Scientist: The target is a plasmid stabilization system protein from bacteria, possibly a single domain of it, with this sequence: MLNLTFHPDLSQEIKSSYDWYQLQAKGLGDDFIKELEPAFKTILALPRTWPKFGANHHRFLLSRFPFSVIYQVHSDNLYVIAIMHNSKNPGYWLKRG
The starting binder is an antibody Fv, heavy-chain variable domain and then light-chain: VH: EVQLVESGGGLVQPGGSLRLSCAASGYTFSSNYMHWVRQAPGKGLEWVARVRPSDGSTSYNQKFKGRFTLSVDNSKNTAYLQMNSLRAEDTAVYYCARSGTDWWGQGTLVTVSS VL: DIQMTQSPSSLSASVGDRVTITCRSSQSNLGGLGFAILHWYQQKPGKAPKLLIYTTDDLLSGVPSRFSGSGSGTDFTLTISSLQPEDFATYFCSQSDGDTQTFGQGTKVEIK

This is the structural model for those sequences.
Amino acid sequence: MLNLTFHPDLSQEIKSSYDWYQLQAKGLGDDFIKELEPAFKTILALPRTWPKFGANHHRFLLSRFPFSVIYQVHSDNLYVIAIMHNSKNPGYWLKRG
Amino acid sequence: EVQLVESGGGLVQPGGSLRLSCAASGYTFSSNYMHWVRQAPGKGLEWVARVRPSDGSTSYNQKFKGRFTLSVDNSKNTAYLQMNSLRAEDTAVYYCARSGTDWWGQGTLVTVSS
Amino acid sequence: DIQMTQSPSSLSASVGDRVTITCRSSQSNLGGLGFAILHWYQQKPGKAPKLLIYTTDDLLSGVPSRFSGSGSGTDFTLTISSLQPEDFATYFCSQSDGDTQTFGQGTKVEIK
């Protein structure tokens, strides 16, 4: 059974995205957060099913928001590297893993 | 300026029904979540429900599901809380609040008493 | 469902005192991600609550800097660094999972 773990920079990434969506419409940031836990559960159920993203990463697209969960599968954990807007250059998180 | 004005409170007997209204102005009603929160006399705050007016999606405190129904009329910038099968413990001031709960109305009192 | 336990339920304090109020949630949202939709409110008798702090530690515009929030995981704190006469009120926390909300029971801050 894989343990879910997170890169420490994710908290600020998520807060920034939440604040941005709340500025667009009150409640939209809540919708963004609401999608994350089901996404993590879906990934944990089938960790290697989602498309590879480089040599050591996988990419899971959120359904309602233009964001991807970027993660690695290790022997005993699933390590979330980033929750990245799909238009961003992935270079900013390449050193996280 | 943002305004939220609740109405429709009053005295009702147990088992009765009331519909509360929350009239909104000063912001884009259809794109912002609207919440109902209640407070029994001398007690704390209790979240009741929320709605996104643009698509009508709702979420309820499990405690009230089945008895309370939240709806909107976007042409009137108004949210409604239909309360059925009222009980004495539903006696409270009912507030509407914009999402993030950064703006609250004045509240409307519902008293459920024989 | 998240349960929020606030402590203390009441306290007596003098103007100038440092006041600390805590909220504990029954579960950590998102498994240790370090972000929480946790808010603090002030309520005076006969008035609607007023938002003071959103998302743990961000002061709402116009809120005096003597108010601060902190915490992570399941434990969150509101601090008033030097209590003023207008701060005697009841304080509530709330937490959301993005779908539903739960309020703490409240903490009444009274004049000593």
Where does it sit?

Colleague: The heavy-chain covers a loop at the target's K26 and G27 and reaches the acidic D31 next to it. The light-chain lies over a greasy patch formed by the target's F6, L10, I14, Y18 and I33, with the charged K15 and K34 close by. Residues are numbered straight along each chain. Nobody has made or tested any of these antibodies: structures and binding effects alike are computed predictions.

Scientist: Trial 1 is heavy-chain R52W, in CDR-H2. In the parent, R52 forms a salt bridge with the target's D31. What happens?

Colleague: The swap is predicted to weaken binding by a wide margin, so the parent stays. W52 rests against the target's G27 instead, and the salt bridge is gone. The likely reason is charge: tryptophan is large and aromatic but has nothing to pair with an aspartate.

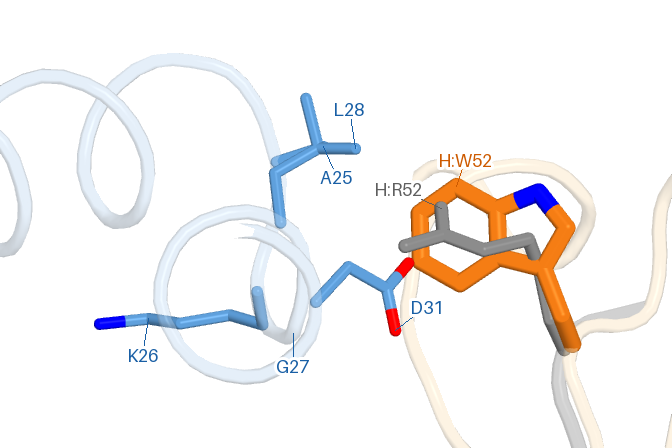
Heavy-chain R52W near the target's A25, K26, G27, L28 and D31, with the old side chain gray, the new one orange and the target blue. In every panel, a dashed line is a polar contact in that particular model; the text follows the consensus of the predictions, so the two can differ.

Scientist: Trial 2 joins two light-chain swaps, I37V+D99E. I37, in CDR-L1, nestles against the target's Y18 and I33; D99, in CDR-L3, makes a salt bridge with K34 and lies along it.

Colleague: Together they make a poorer predicted binder, and the parent is kept. E99 holds on to both of D99's contacts with K34, while V37 still meets Y18 but no longer I33. Valine's smaller side chain may explain the loss, though the trial can't separate the two swaps.

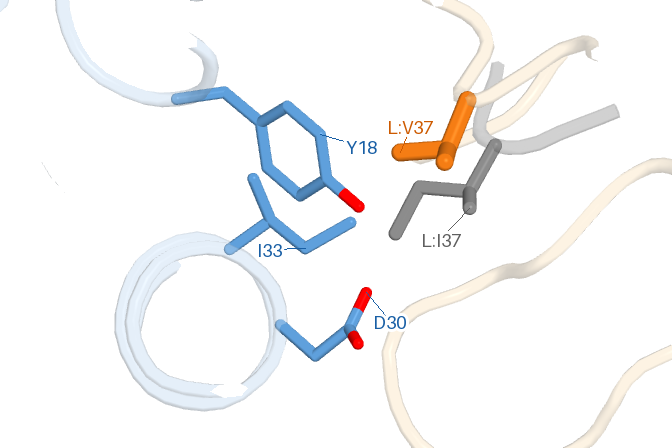
Light-chain I37V beside the target's Y18, D30 and I33.

Scientist: Trial 3 puts a charge at that same light-chain position, I37K. The parent's isoleucine still touches Y18 and I33.

Colleague: I37K underperforms in silico, and heavily; the parent is unchanged. The model finds no placement for K37 that can be trusted, so there are no new contacts to read. A charged side chain probably suits this greasy pocket badly.

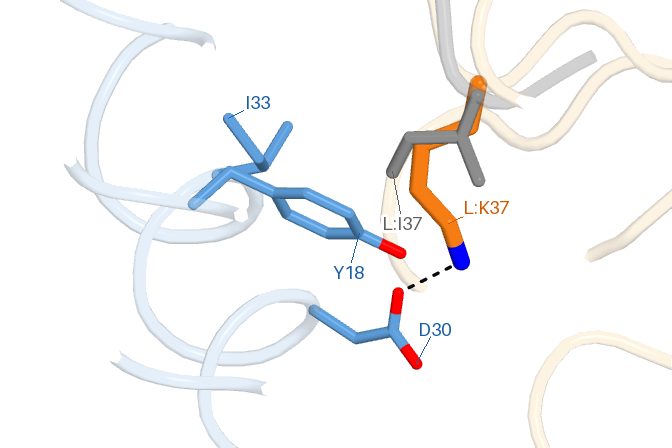
Light-chain I37K beside the target's Y18, D30 and I33.

Scientist: Trial 4 is light-chain I37T, which is uncharged but more polar than the isoleucine that meets Y18 and I33.

Colleague: It is also predicted to be very harmful, and the parent carries on. Again the modelled position is too uncertain to interpret. Threonine offers less greasy surface than isoleucine, which is a plausible reason.

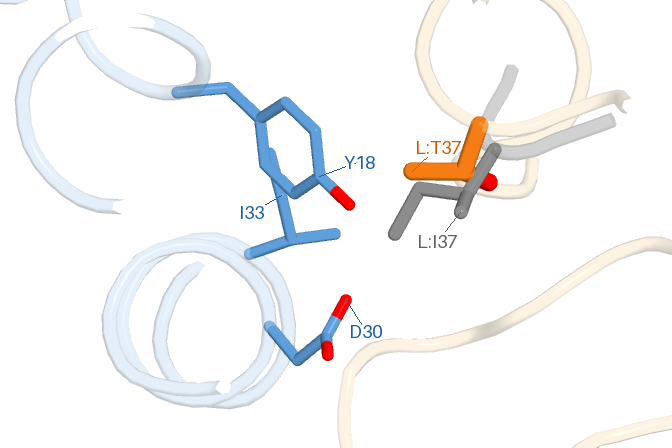
Light-chain I37T, laid onto the earlier design's pose, beside the target's Y18, D30 and I33.

Scientist: Trial 5 moves to CDR-L2 with light-chain D58Y. D58 forms a salt bridge with the target's K15, although the like-charged D19 is also near.

Colleague: The parent outperforms this swap in silico by a wide margin and remains in place. No reliable pose emerges for Y58. Tyrosine carries no negative charge to answer K15, and that probably matters more than any relief from D19.

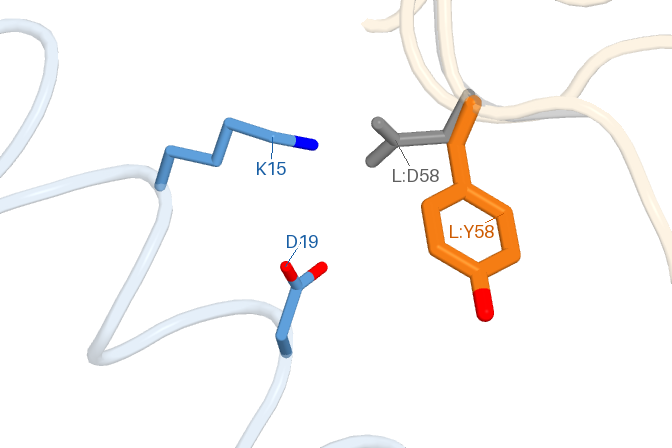
Light-chain D58Y, laid onto the earlier design's pose, beside the target's K15 and D19.

Scientist: Trial 6 returns to light-chain 37 with I37F. This one stays greasy but is bulkier than the isoleucine resting on Y18 and I33.

Colleague: Binding is predicted to weaken strongly, so the parent holds. F37 has no dependable modelled position. Since phenylalanine is greasy too, size is the likelier problem: the space beside Y18 and I33 may not admit a ring.

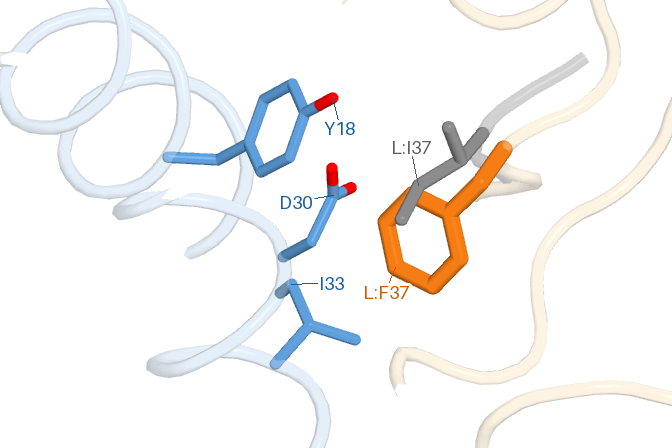
Light-chain I37F beside the target's Y18, D30 and I33.

Scientist: Trial 7 is heavy-chain N32F, in CDR-H1. N32 lies against the target's K26 and its side chain hydrogen-bonds to the K26 backbone.

Colleague: N32F is a far poorer predicted binder, and the parent stays put. The prediction leaves F32 without a clear location. Phenylalanine can't make the side-chain hydrogen bond that asparagine makes, which probably counts against it.

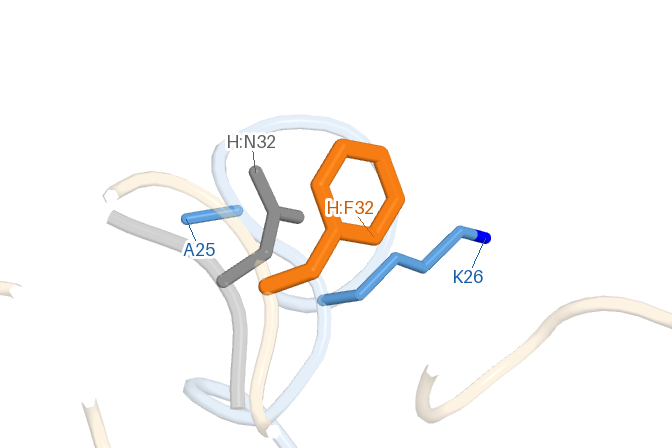
Heavy-chain N32F beside the target's A25 and K26.

Scientist: Trial 8 is light-chain L30E, in CDR-L1, where L30 sits against the target's L36 and E37.

Colleague: This swap is predicted to be harmless, with no real change either way, and the parent is retained. E30 makes no lasting contact with the target. The contacts don't explain why losing leucine's costs so little; perhaps they contribute little to begin with.

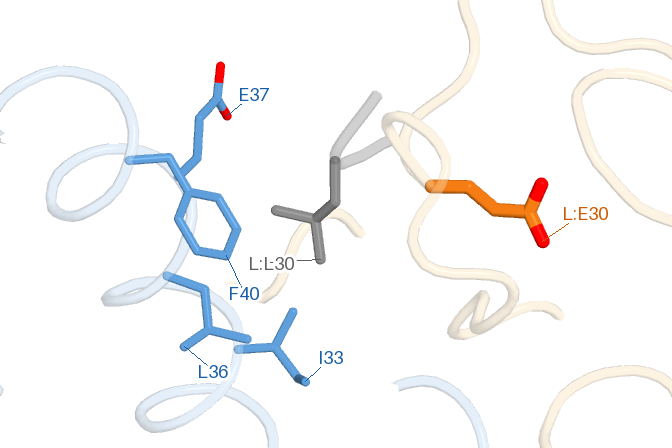
Light-chain L30E near the target's I33, L36, E37 and F40.

Scientist: Trial 9 is heavy-chain S99R, in CDR-H3. S99 touches the target's K26 and hydrogen-bonds to both D30 and the G27 backbone.

Colleague: S99R is predicted to be harmful, plainly though not drastically, so the parent continues. R99 gains a salt bridge with D30 but gives up the contacts with K26 and G27. Bringing a positive charge close to K26 may offset what D30 offers.

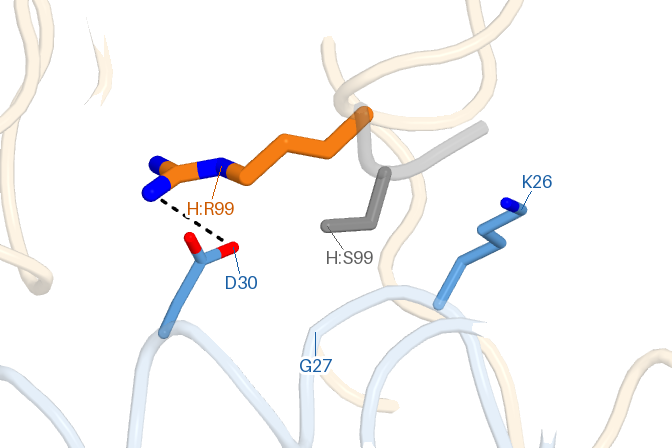
Heavy-chain S99R beside the target's K26, G27 and D30.

Scientist: Trial 10 pairs two light-chain swaps, D58Y+G98H. D58 has its salt bridge with K15, and G98, in CDR-L3, only grazes the target's D30, D31 and K34.

Colleague: The pair underperforms badly in silico, and the parent survives. Neither new side chain gets a believable pose. D58Y does as badly alone in trial 5, so the loss of charge facing K15 could account for this result, and G98H can't be judged from it.

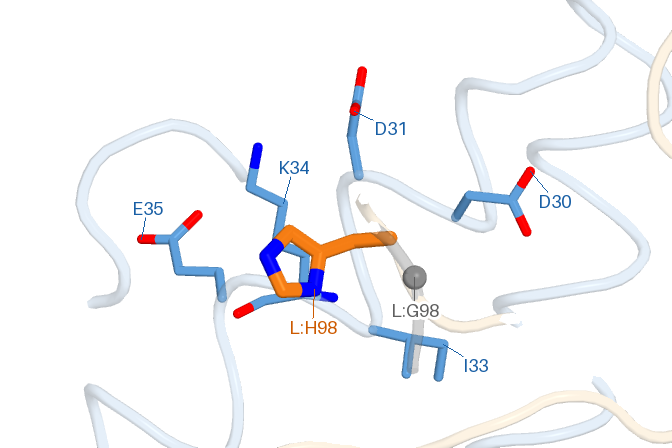
Light-chain G98H, laid onto the earlier design's pose, near the target's D30, D31, I33, K34 and E35.

Scientist: Trial 11 is heavy-chain R98H, in CDR-H3. R98 lies against the target's K26, a positive residue beside a positive residue.

Colleague: It is a better predicted binder, so R98H becomes part of the parent. H98 itself only brushes K26. Around it, heavy-chain N32 now reaches A25, while T101 and W103 rest on K26; S99 loses its contact with K26 and its hydrogen bond to D30. With gains and losses mixed like this, the contacts don't settle the reason.

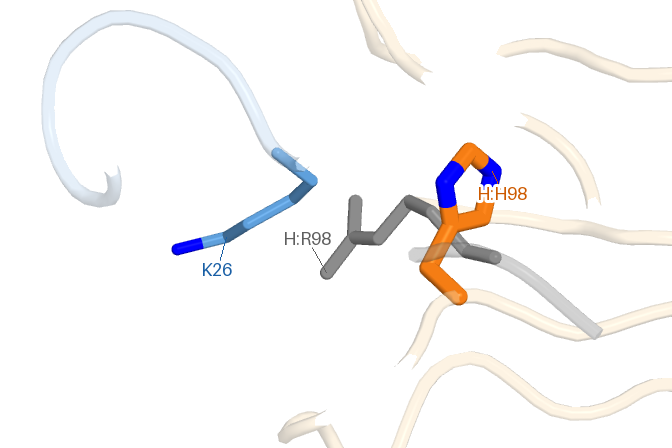
Heavy-chain R98H beside the target's K26.

Scientist: From that new parent, trial 12 is light-chain G98P. The glycine still makes only slight contact with D30, D31 and K34.

Colleague: G98P is predicted to weaken binding severely, and the parent with H98 stays. P98 does gain contact with K34, the F35 backbone hydrogen-bonds to the target's S11, and T55 hydrogen-bonds to D19. Against that, light-chain D99 no longer lies along K34, and heavy-chain N32 and W103 lose their contacts with A25 and K26. That tally doesn't explain so large a drop.

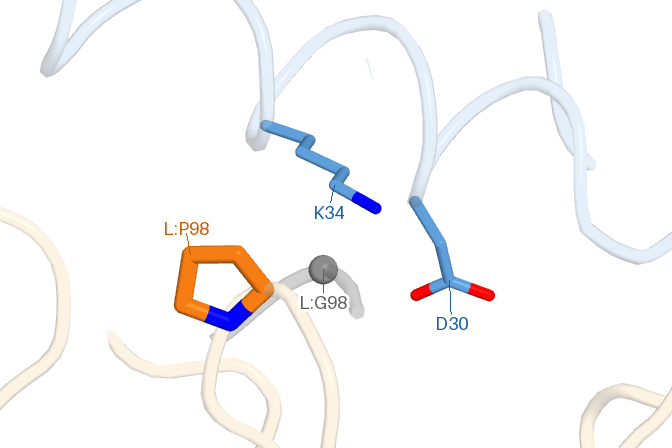
Light-chain G98P beside the target's D30 and K34.

Scientist: Trial 13 is light-chain D58E, which keeps the negative charge. D58 pairs with K15 and has D19 nearby.

Colleague: D58E outperforms the parent in silico and joins it. E58 keeps the salt bridge with K15, and D19 is still close. Light-chain L30 now touches I14 and its backbone hydrogen-bonds to E37, and L33 reaches S11, while D57 loses a salt bridge with K15. Glutamate has the same charge on a longer side chain, which may suit K15 better.

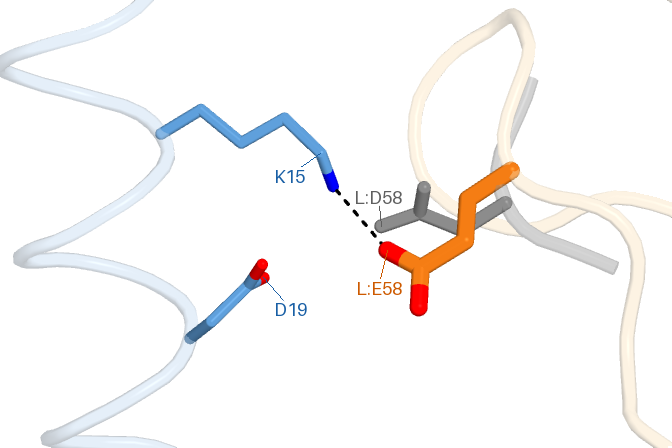
Light-chain D58E beside the target's K15 and D19.

Scientist: Trial 14 combines heavy-chain N32D with light-chain G31F. N32 has its K26 contacts, and G31, in CDR-L1, merely skims the target's F6 and E37.

Colleague: The pair is predicted to strengthen binding, and both swaps enter the parent. D32 repeats asparagine's contacts with K26. F31 makes broad new contact with L4, F6, E37, F40, K41 and L44. A large aromatic side chain on a mostly greasy surface is a likely source of the gain, but an acid beside K26 could help too, and the trial doesn't separate them.

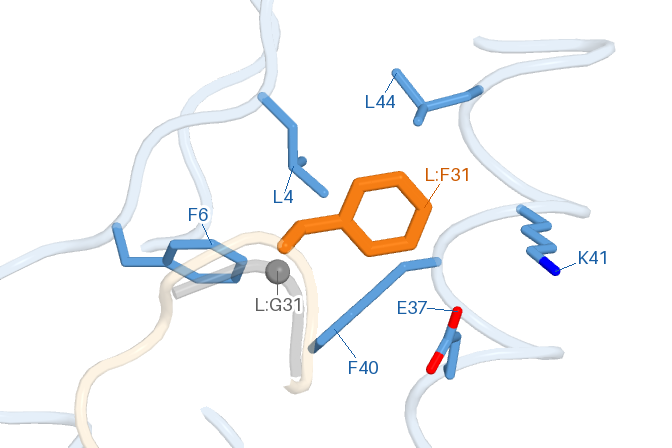
Light-chain G31F among the target's L4, F6, E37, F40, K41 and L44.

Scientist: Trial 15 is heavy-chain H98R, which restores the starting arginine in this newer parent. H98 now rests on K26.

Colleague: It performs on a par with the parent, which keeps H98. R98 still lies against K26, now with like charges close together. So the advantage histidine shows in trial 11 seems to depend on the rest of the design.

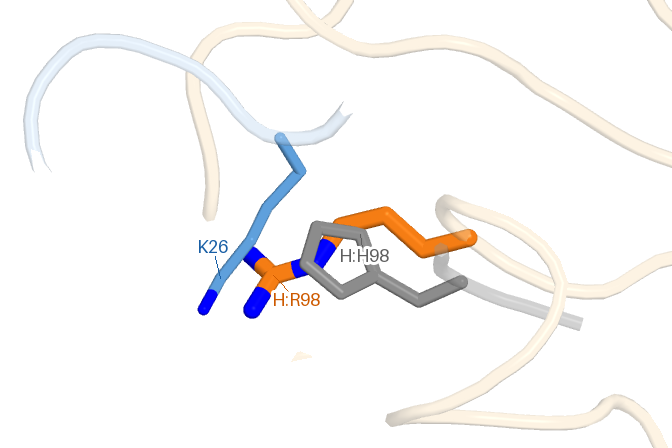
Heavy-chain H98R beside the target's K26.

Scientist: Trial 16 is heavy-chain H98R+S99D. Both H98 and S99 sit against K26 in the parent.

Colleague: The predictions see no meaningful difference, so the parent is not replaced. D99 hydrogen-bonds to Q22 and to the G27 backbone and touches K26, but it also comes near the like-charged D30. R98 barely meets K26, and light-chain L33 loses S11. The new bonds and the new repulsion may roughly cancel.

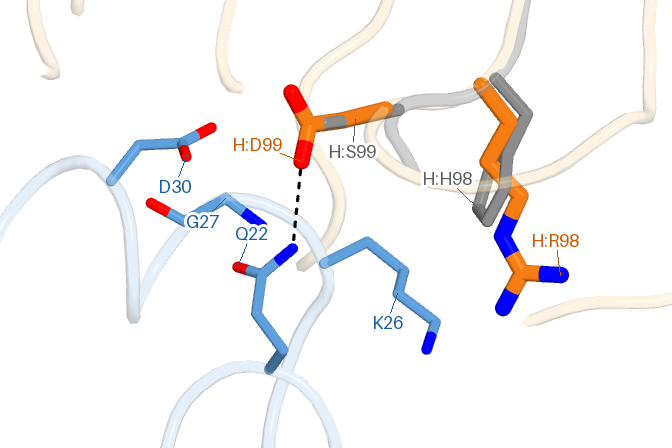
Heavy-chain S99D and H98R near the target's Q22, K26, G27 and D30.

Scientist: Which design is best overall, then?

Colleague: The parent from trial 14, which carries heavy-chain N32D+R98H and light-chain G31F+D58E. It is a far better predicted binder than the start, and its modelled interface is confident. Its sequence is: VH: EVQLVESGGGLVQPGGSLRLSCAASGYTFSSDYMHWVRQAPGKGLEWVARVRPSDGSTSYNQKFKGRFTLSVDNSKNTAYLQMNSLRAEDTAVYYCAHSGTDWWGQGTLVTVSS VL: DIQMTQSPSSLSASVGDRVTITCRSSQSNLFGLGFAILHWYQQKPGKAPKLLIYTTDELLSGVPSRFSGSGSGTDFTLTISSLQPEDFATYFCSQSDGDTQTFGQGTKVEIK

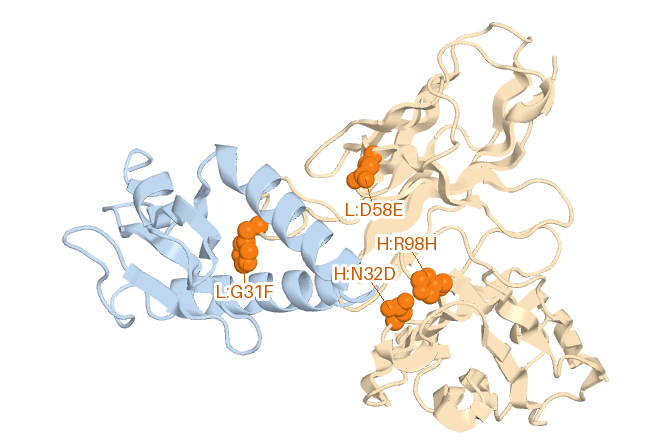
The whole final complex, with the target pale blue, the binder pale orange and the side chains that differ from the start shown as orange spheres.

Scientist: What does this target want from a binder?

Colleague: The predictions favor matching charge with charge and grease with grease. Heavy-chain 52 should stay positive to face D31; the aromatic replacement is costly. Light-chain 58 needs an acid for K15, with glutamate ahead of aspartate and tyrosine a poor choice.

Light-chain 37 wants isoleucine against Y18 and I33. Lysine, threonine and phenylalanine all fare badly there, and valine is tried only alongside D99E. Light-chain 31 looks like a good place for a large aromatic, though its evidence comes paired with N32D.

Around K26, heavy-chain 32 favors a small polar or acidic side chain over phenylalanine. Position 98 accepts histidine or arginine in the final setting, and 99 is better as serine than arginine; aspartate there is tried only together with H98R.

Light-chain 98 is best left as glycine: proline is costly, and histidine is never tried alone. Light-chain 30 tolerates change, at least in the starting design. Heavy-chain Y33 and light-chain L33 and F35 also make substantial modelled contacts, but no trial changes them, so their importance remains an inference.